# Side-chain replacements in a minibinder against a Brevibacillus DUF3349 protein

Target, a DUF3349 domain-containing protein from Brevibacillus: MSEKHASSLKSTYILLDKAFPNGIDERHYFSLLKVLYEHLSDRNLAEVISKVSGKAESIVLNDIYKVAANIVTCEEVPTVIEMLNFCGFSKWIEEE

Starting binder, 86 residues: QHSTEEIFLFLAEEIEKILEELSGDPELIEELIIIFKEAVKTGDKDGYKELLEFINIVQENLSPSDRIYFKRKMQPVLQEIQKKLQ

Co-folded model of the target and the binder:
Amino acid sequence: MSEKHASSLKSTYILLDKAFPNGIDERHYFSLLKVLYEHLSDRNLAEVISKVSGKAESIVLNDIYKVAANIVTCEEVPTVIEMLNFCGFSKWIEEE
Amino acid sequence: QHSTEEIFLFLAEEIEKILEELSGDPELIEELIIIFKEAVKTGDKDGYKELLEFINIVQENLSPSDRIYFKRKMQPVLQEIQKKLQ
């Protein structure tokens, strides 16, 4: 219940809008899921990524499960971390 | 052959251990037992989907730090669930 507060998701949308202003490209998609995985519940991550990427929430949730199970390769994790760091990722982690 | 019941029991026991490490919340453990019994009755892939639903409910009811720990500890369990859903 507590993590559904608007302030938590609002800061995540702000971070993602800065890092991916034109949407989440396929190159970074799975790596982004991997990087954010520990910081949000599966449902909140699916909701946010669905809204930013345009993918259906159920599809994103299944992709999150694949990432969590280490079934997909996430080759761009260092790149995505760097992209998010330029957009306030360290501060976002401290506030989440 | 390894029965669906044996696999679900193993997964439920692993989740229970993780929950006891966090808080040992009796309500969460009791809810796990209820979901496990429903999963055994419905069988196969529907049972695994119910277990994934419970896991997400747990995530939403944990503090941020407990959720990070839970999600890290849950990786092997999720891996086994995904193998069975394939």

The site combines helical target residues, including Y37, E38, D42, R43, A68 and A69, with loop residues such as L40, S41 and I71. In the starting complex, the binder's third helix meets target S41, D42 and R43, while its fourth runs from target E96 and S41, past Y37 and E38, to A68, A69 and I71.

All structures here are models, and every binding outcome is a computed prediction rather than a measurement. Each mutant is made from the running best and compared with it.

## The third helix and target R43

The K49Y replacement is predicted to be neutral with respect to affinity for the target. Neither lysine nor tyrosine at this position in the binder's third helix keeps a steady contact with the target, so exchanging a positive charge for an aromatic ring has no obvious partner to affect. The starting design remains the running best.

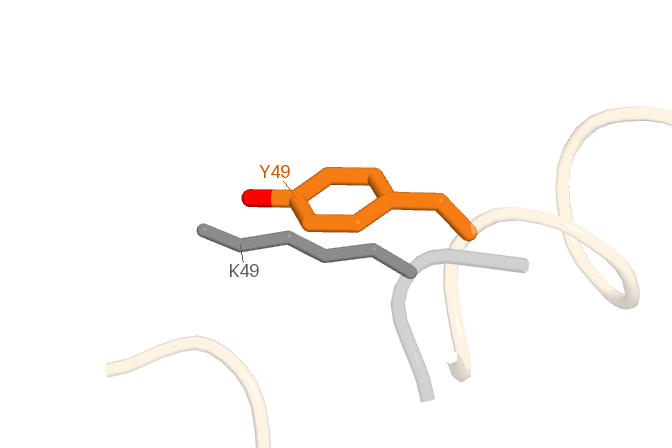
K49Y is shown with no target residue near enough to draw; close-ups color the old side chain gray, the new one orange and target residues blue. Throughout, dashed lines are the polar contacts of just the one model drawn; the discussion ignores those that don't recur across predictions.

Together, N56T and E60D render the binder far stickier toward the target in the prediction. Both third-helix positions face target R43. Binder N56 packs against that arginine and hydrogen-bonds to its backbone, whereas T56 keeps only the packing. Binder D60, a methylene shorter than glutamate, preserves the salt bridge to R43.

Elsewhere, binder E53 loses its salt bridge to R43 and binder I68 its packing against target E38. These losses do not explain a gain, though the more compact pair may let the helix seat better. Both replacements enter the running best.

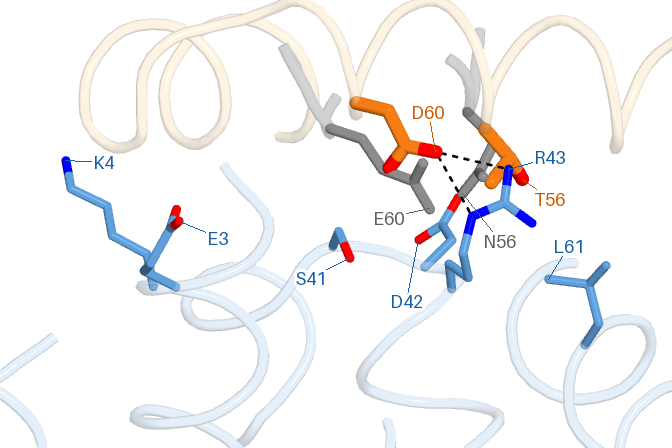
N56T and E60D are shown with target residues including S41, D42, R43 and L61.

## Both helices around target Y37 to R43

With R67E and L85G, the binder likely ranks far below the running best. In the fourth helix, binder R67 rests against target S41, and binder L85 only grazes target Y65. The mutant cannot be placed on the target with confidence. Glutamate reverses a charge near an acidic stretch of the target, and glycine tends to destabilize helices, so either change could be responsible. Neither is kept.

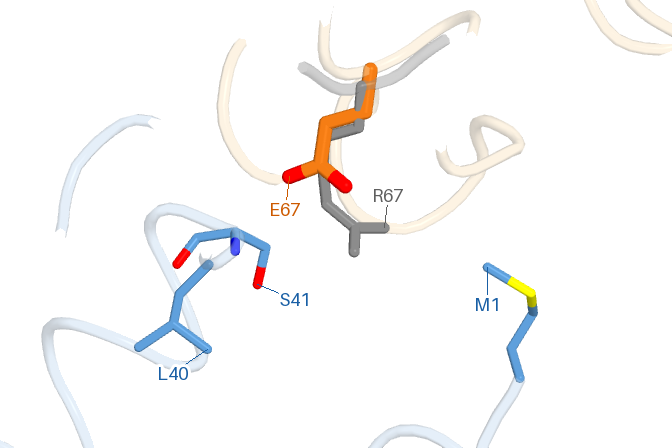
R67E, laid onto the earlier design's pose, is shown with target M1, L40 and S41.

The modelled grip of the L52M, D60F mutant on the target loosens sharply. In the third helix, binder L52 packs against target Y65, and binder D60 pairs with target R43. No reliable arrangement emerges for the mutant. Phenylalanine cannot form the salt bridge, and methionine trades a branched side chain for a more flexible one, but their effects cannot be separated. The pair is discarded.

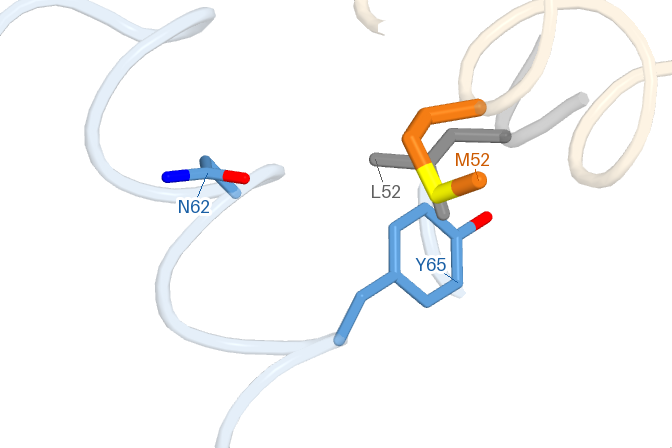
L52M is shown with target N62 and Y65.

In the event of K71P, predicted affinity for the target falls steeply. Binder K71, in the fourth helix, lies against target Y37, hydrogen-bonds to the backbone of Y37 and L40, and forms a salt bridge with D42. Lysine suits this spot because its hydrocarbon stem can pack while its charged tip meets oxygen atoms. Proline offers no such reach or charge and may also distort the helix. The mutant has no dependable binding geometry, and K71 stays.

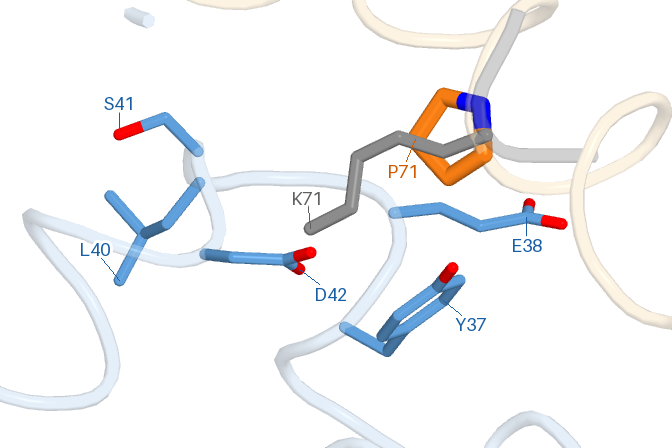
K71P, laid onto the earlier design's pose, is shown with target Y37, E38, L40, S41 and D42.

Put simply, Q59E is expected to make this binder stick to the target much less tightly. Binder Q59, in the third helix, packs against target D42 and hydrogen-bonds to both its side chain and its backbone. Glutamate has nearly the same shape but replaces the amide, a hydrogen-bond donor, with a negative charge. Repulsion from D42 is a plausible cause, although the mutant's placement is too uncertain to show it. Q59 is retained.

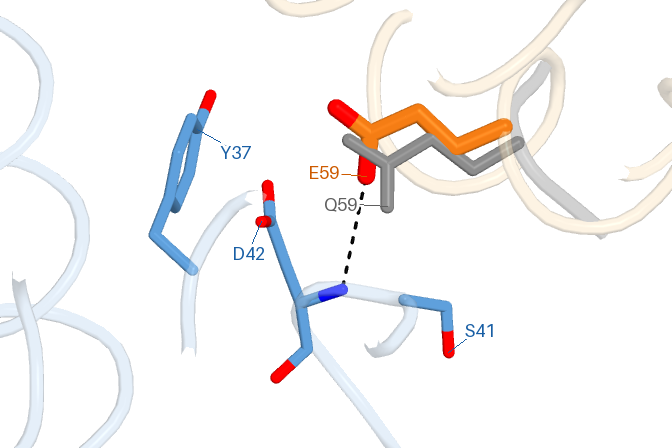
Q59E is shown with target Y37, S41 and D42.

The combined P64Y and K71A replacements greatly reduce predicted affinity for the target. Binder P64, in the fourth helix, has no lasting target contact in the running best, while K71 engages target Y37, L40 and D42. Again, no trustworthy complex results. Alanine is comfortable in helices, so this outcome fits a need for the lysine side chain itself, but the bulky tyrosine at 64 may also contribute. Both are dropped.

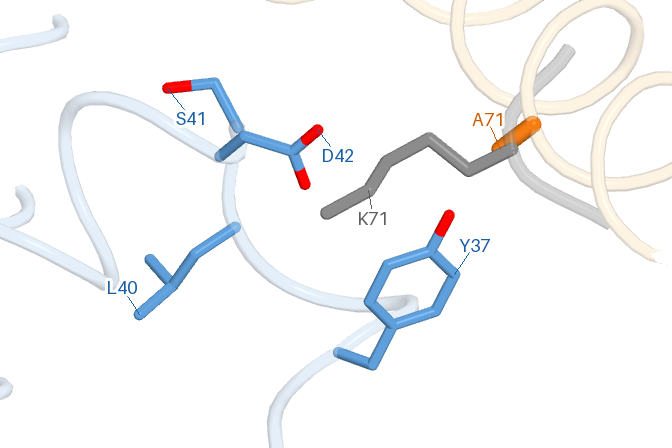
K71A, laid onto the earlier design's pose, is shown with target Y37, L40, S41 and D42.

In the model, R67Y leaves the binder far less sticky toward the target. Binder R67 packs against the loop residue S41 of the target, whereas the tyrosine mutant finds no convincing position. A rigid ring may fit this loop less well than a flexible arginine. Tyrosine, like the earlier glutamate, also removes a positive charge that may complement the acidic surface. The running best keeps R67.

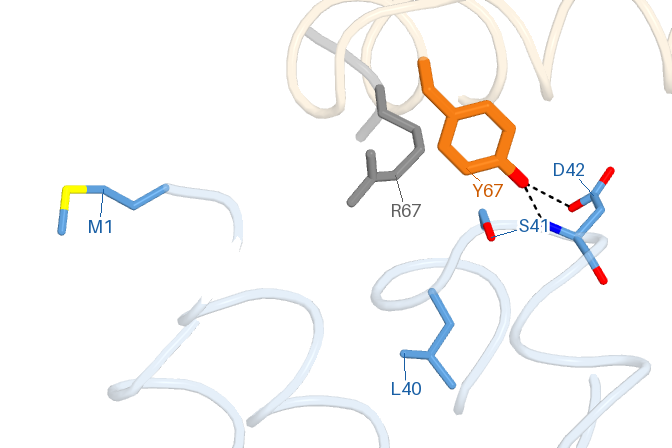
R67Y is shown with target M1, L40, S41 and D42.

## The face around target Y65

With the reversion T56N, the binder likely ranks well below the running best, by a large margin. Asparagine keeps the packing against target R43 and recovers the hydrogen bond to its backbone. Along the fourth helix, however, binder Q75 loses its packing on target A68, L78 its packing on Y65, and Q82 its hydrogen bond to Y65.

The local bond may favor an orientation that costs these distant contacts. Because D60 is unchanged, this mutant isolates a benefit of threonine in that background, while leaving the contribution of D60 unresolved. T56 stays.

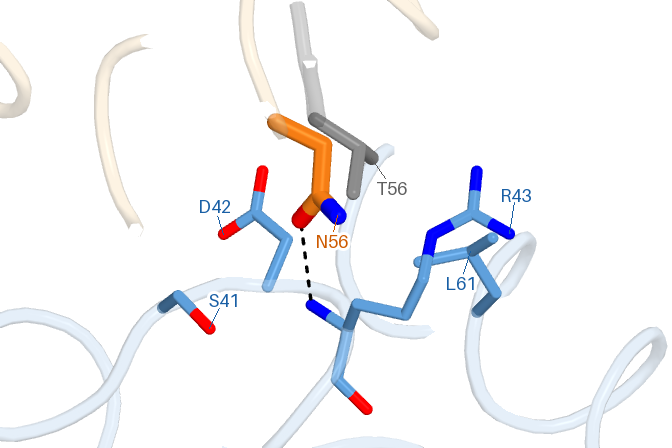
T56N is shown with target S41, D42, R43 and L61.

The computed grip of the L78A mutant on the target loosens greatly. Binder L78, in the fourth helix, lies against target Y65 and A69, where an aromatic ring and a methyl group offer a nonpolar surface. Alanine is probably too short to cover it, and the mutant settles into no credible complex. Leucine is kept.

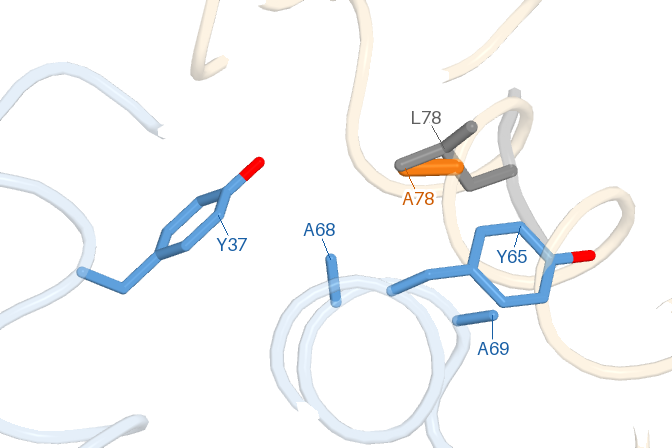
L78A, laid onto the earlier design's pose, is shown with target Y37, Y65, A68 and A69.

With Y48I, affinity for the target will probably increase. Binder Y48, in the third helix, only brushes target N62, whereas I48 packs against target Y65. The smaller, branched side chain appears to fit the ring better, adding to the nonpolar cover supplied by binder L52 and L78. Y48I joins the running best.

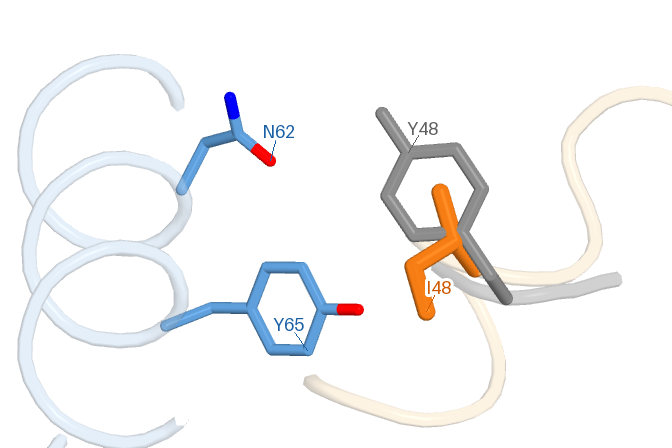
Y48I is shown with target N62 and Y65.

## Polar positions along both helices

Q59E with K73R is predicted to make the binder stick to the target much less tightly. Binder K73, in the fourth helix, makes no persistent target contact, and arginine conserves its charge. Q59E again removes the amide that bonds to target D42. The mutant's position is unresolved. Since Q59E alone gives a similar result, it is the likelier cause, and little can be said about K73R. Neither is carried forward.

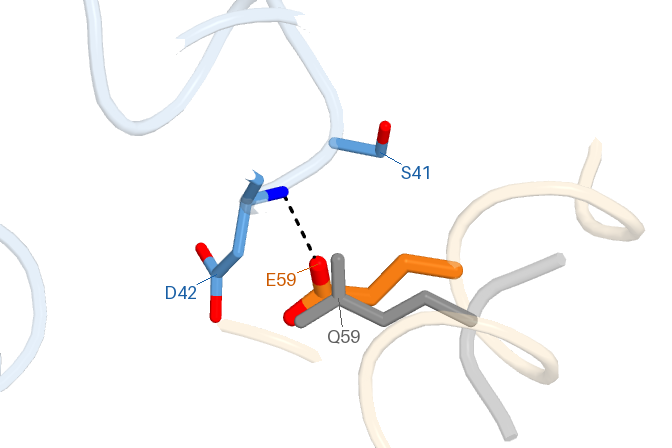
Q59E is shown with target S41 and D42.

The E53Q replacement is neutral with respect to predicted affinity. Binder E53, in the third helix, forms a salt bridge with target R43 in the starting design but has no stable partner in the running best. Q53 has none either, which suggests that the charge here is now dispensable. The running best is unchanged.

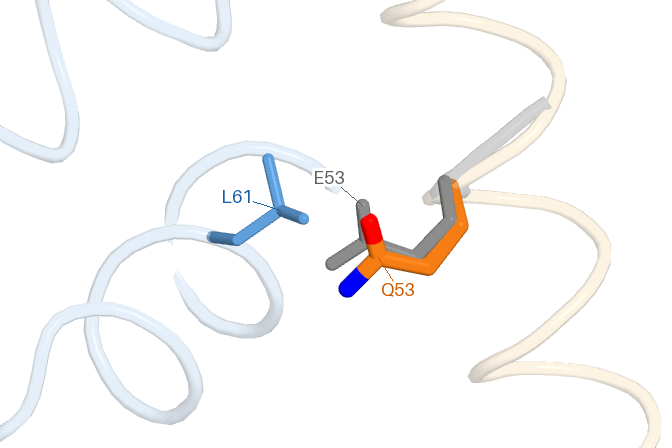
E53Q is shown with target L61.

Q82N renders the binder stickier toward the target, according to the model. Binder Q82, late in the fourth helix, hydrogen-bonds to target Y65 and packs against I71. The shorter asparagine gives up the hydrogen bond and keeps the packing. It may sit more comfortably beside the I71 loop, but the contacts alone do not account for the improvement. N82 becomes part of the running best.

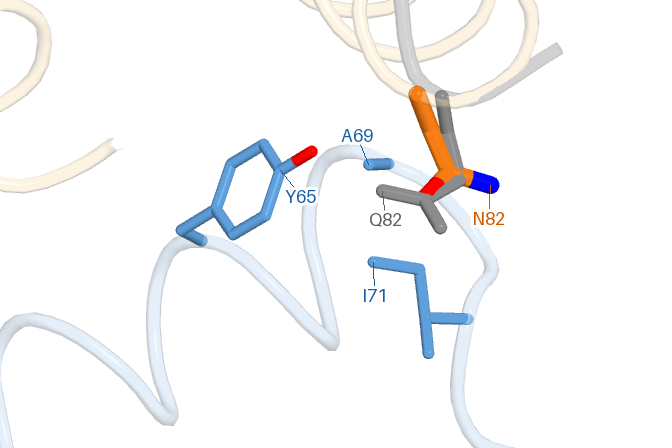
Q82N is shown with target Y65, A69 and I71.

## The flanks of target Y65, D42 and E38

With K49Y in this background, the binder likely ranks far below the running best. Neither side chain at 49 holds a steady target contact, yet the surrounding interface shifts. Binder I48 loses its packing on target Y65, and binder L52 and T56 lose theirs on target L61, while binder L78 gains contact with target A68.

The same replacement is predicted to be neutral in the starting design. Its effect therefore seems indirect and dependent on context, perhaps disturbing third-helix packing that the intervening replacements establish. K49 is retained.

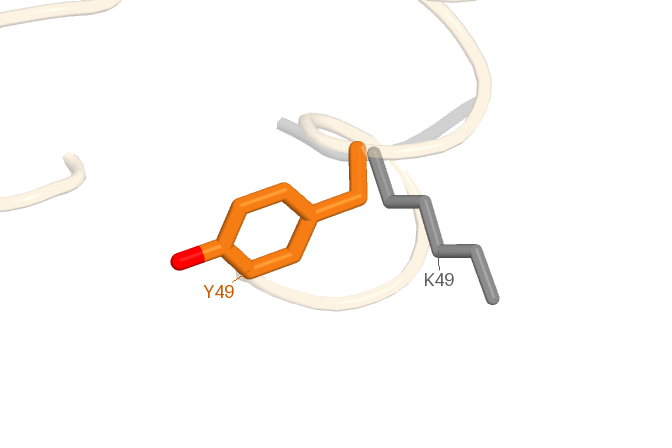
K49Y is shown with the old binder laid onto the new pose and no target residue close enough to draw.

The predicted grip of the E53Q, Q59E mutant on the target loosens drastically. Position 53 stays out of contact. Binder E59 packs against target S41 and D42 and keeps a hydrogen bond to the D42 backbone, but the bond to the D42 side chain gives way to a close approach of like charges. Binder T56 also loses target L61, while binder R72 gains packing on target E38.

Given the earlier neutrality of E53Q and the other Q59E results, repulsion at D42 is the most plausible explanation. The pair is not adopted.

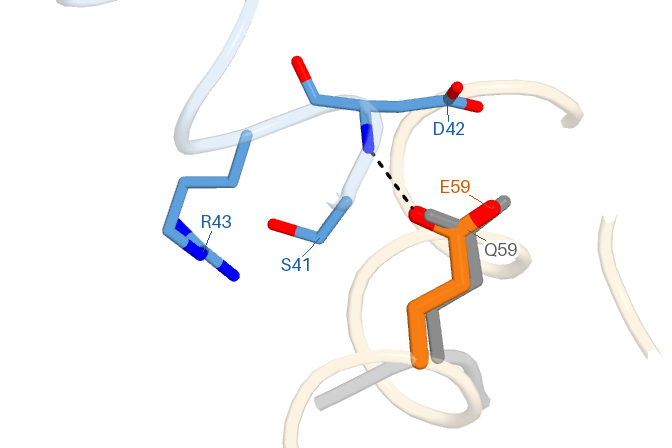
Q59E is shown with target S41, D42 and R43.

Should I68S be introduced, affinity for the target is expected to decrease greatly. Binder I68, in the fourth helix, has only glancing contact with target E38 and E96. Serine adds a hydrogen bond to the E38 backbone, so the contacts give no clear reason for the decline. Isoleucine may shield the interface edge or support the helix in ways that a small polar residue cannot. I68 stays.

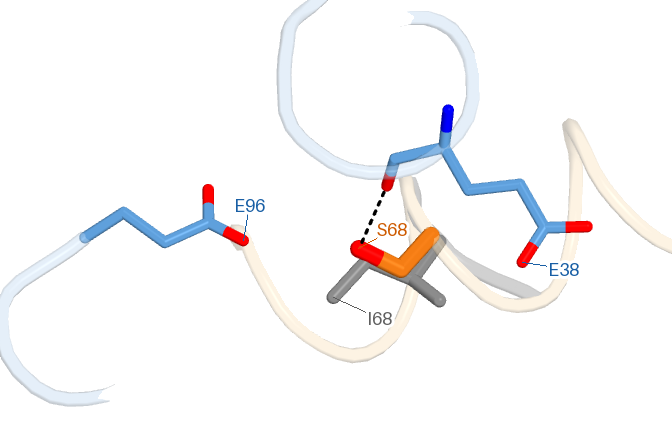
I68S is shown with target E38 and E96.

Put simply, R67Y again makes the binder stick much less tightly in the prediction. Binder R67 still rests on target S41, and the tyrosine mutant again cannot be placed reliably. The repeat in a different background suggests that the length, flexibility or charge of arginine matters more than its modest contact implies. R67 is kept.

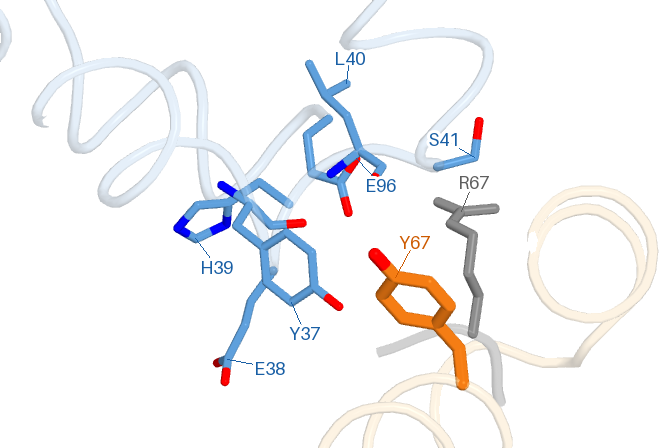
R67Y, laid onto the earlier design's pose, is shown with target Y37, E38, H39, L40, S41 and E96.

## The complete interface

The best design overall carries Y48I, N56T, E60D and Q82N. It is predicted to bind far better than the starting design, and its interface is modelled with confidence.

Final binder: QHSTEEIFLFLAEEIEKILEELSGDPELIEELIIIFKEAVKTGDKDGIKELLEFITIVQDNLSPSDRIYFKRKMQPVLQEINKKLQ

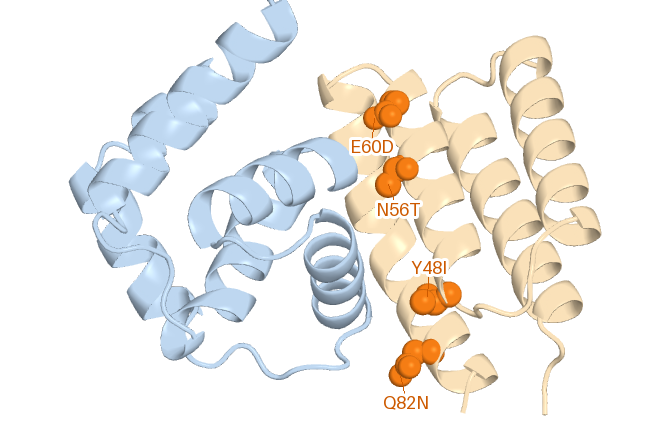
The final complex is shown with the target in pale blue, the binder in pale orange and the side chains that differ from the start as orange spheres.

Around target D42, the predictions favor a neutral hydrogen-bond donor, Q59, and a long positive side chain, K71, which also reaches the backbone of target Y37 and L40. Arginine is preferred at binder 67, beside target S41. Target R43 is met by an acid, D60, and by the compact T56, which in the final model hydrogen-bonds to it and packs against target L61.

Around target Y65, the predictions favor branched nonpolar side chains at binder 48, 52 and 78, with the short amide N82 against target I71. Binder R72 and Q75 engage target E38, and Q79 packs against target A69 and N70, although these binder positions are untested.

The predictions argue against an acid at 59, loss of the lysine at 71 or the arginine at 67, and small side chains at 68 or 78. They also disfavor tyrosine at 49 in the later background, although it makes no steady target contact. An added hydrogen bond is no assurance of better predicted binding here, and the models appear to favor side chains that let both helices rest on the target together.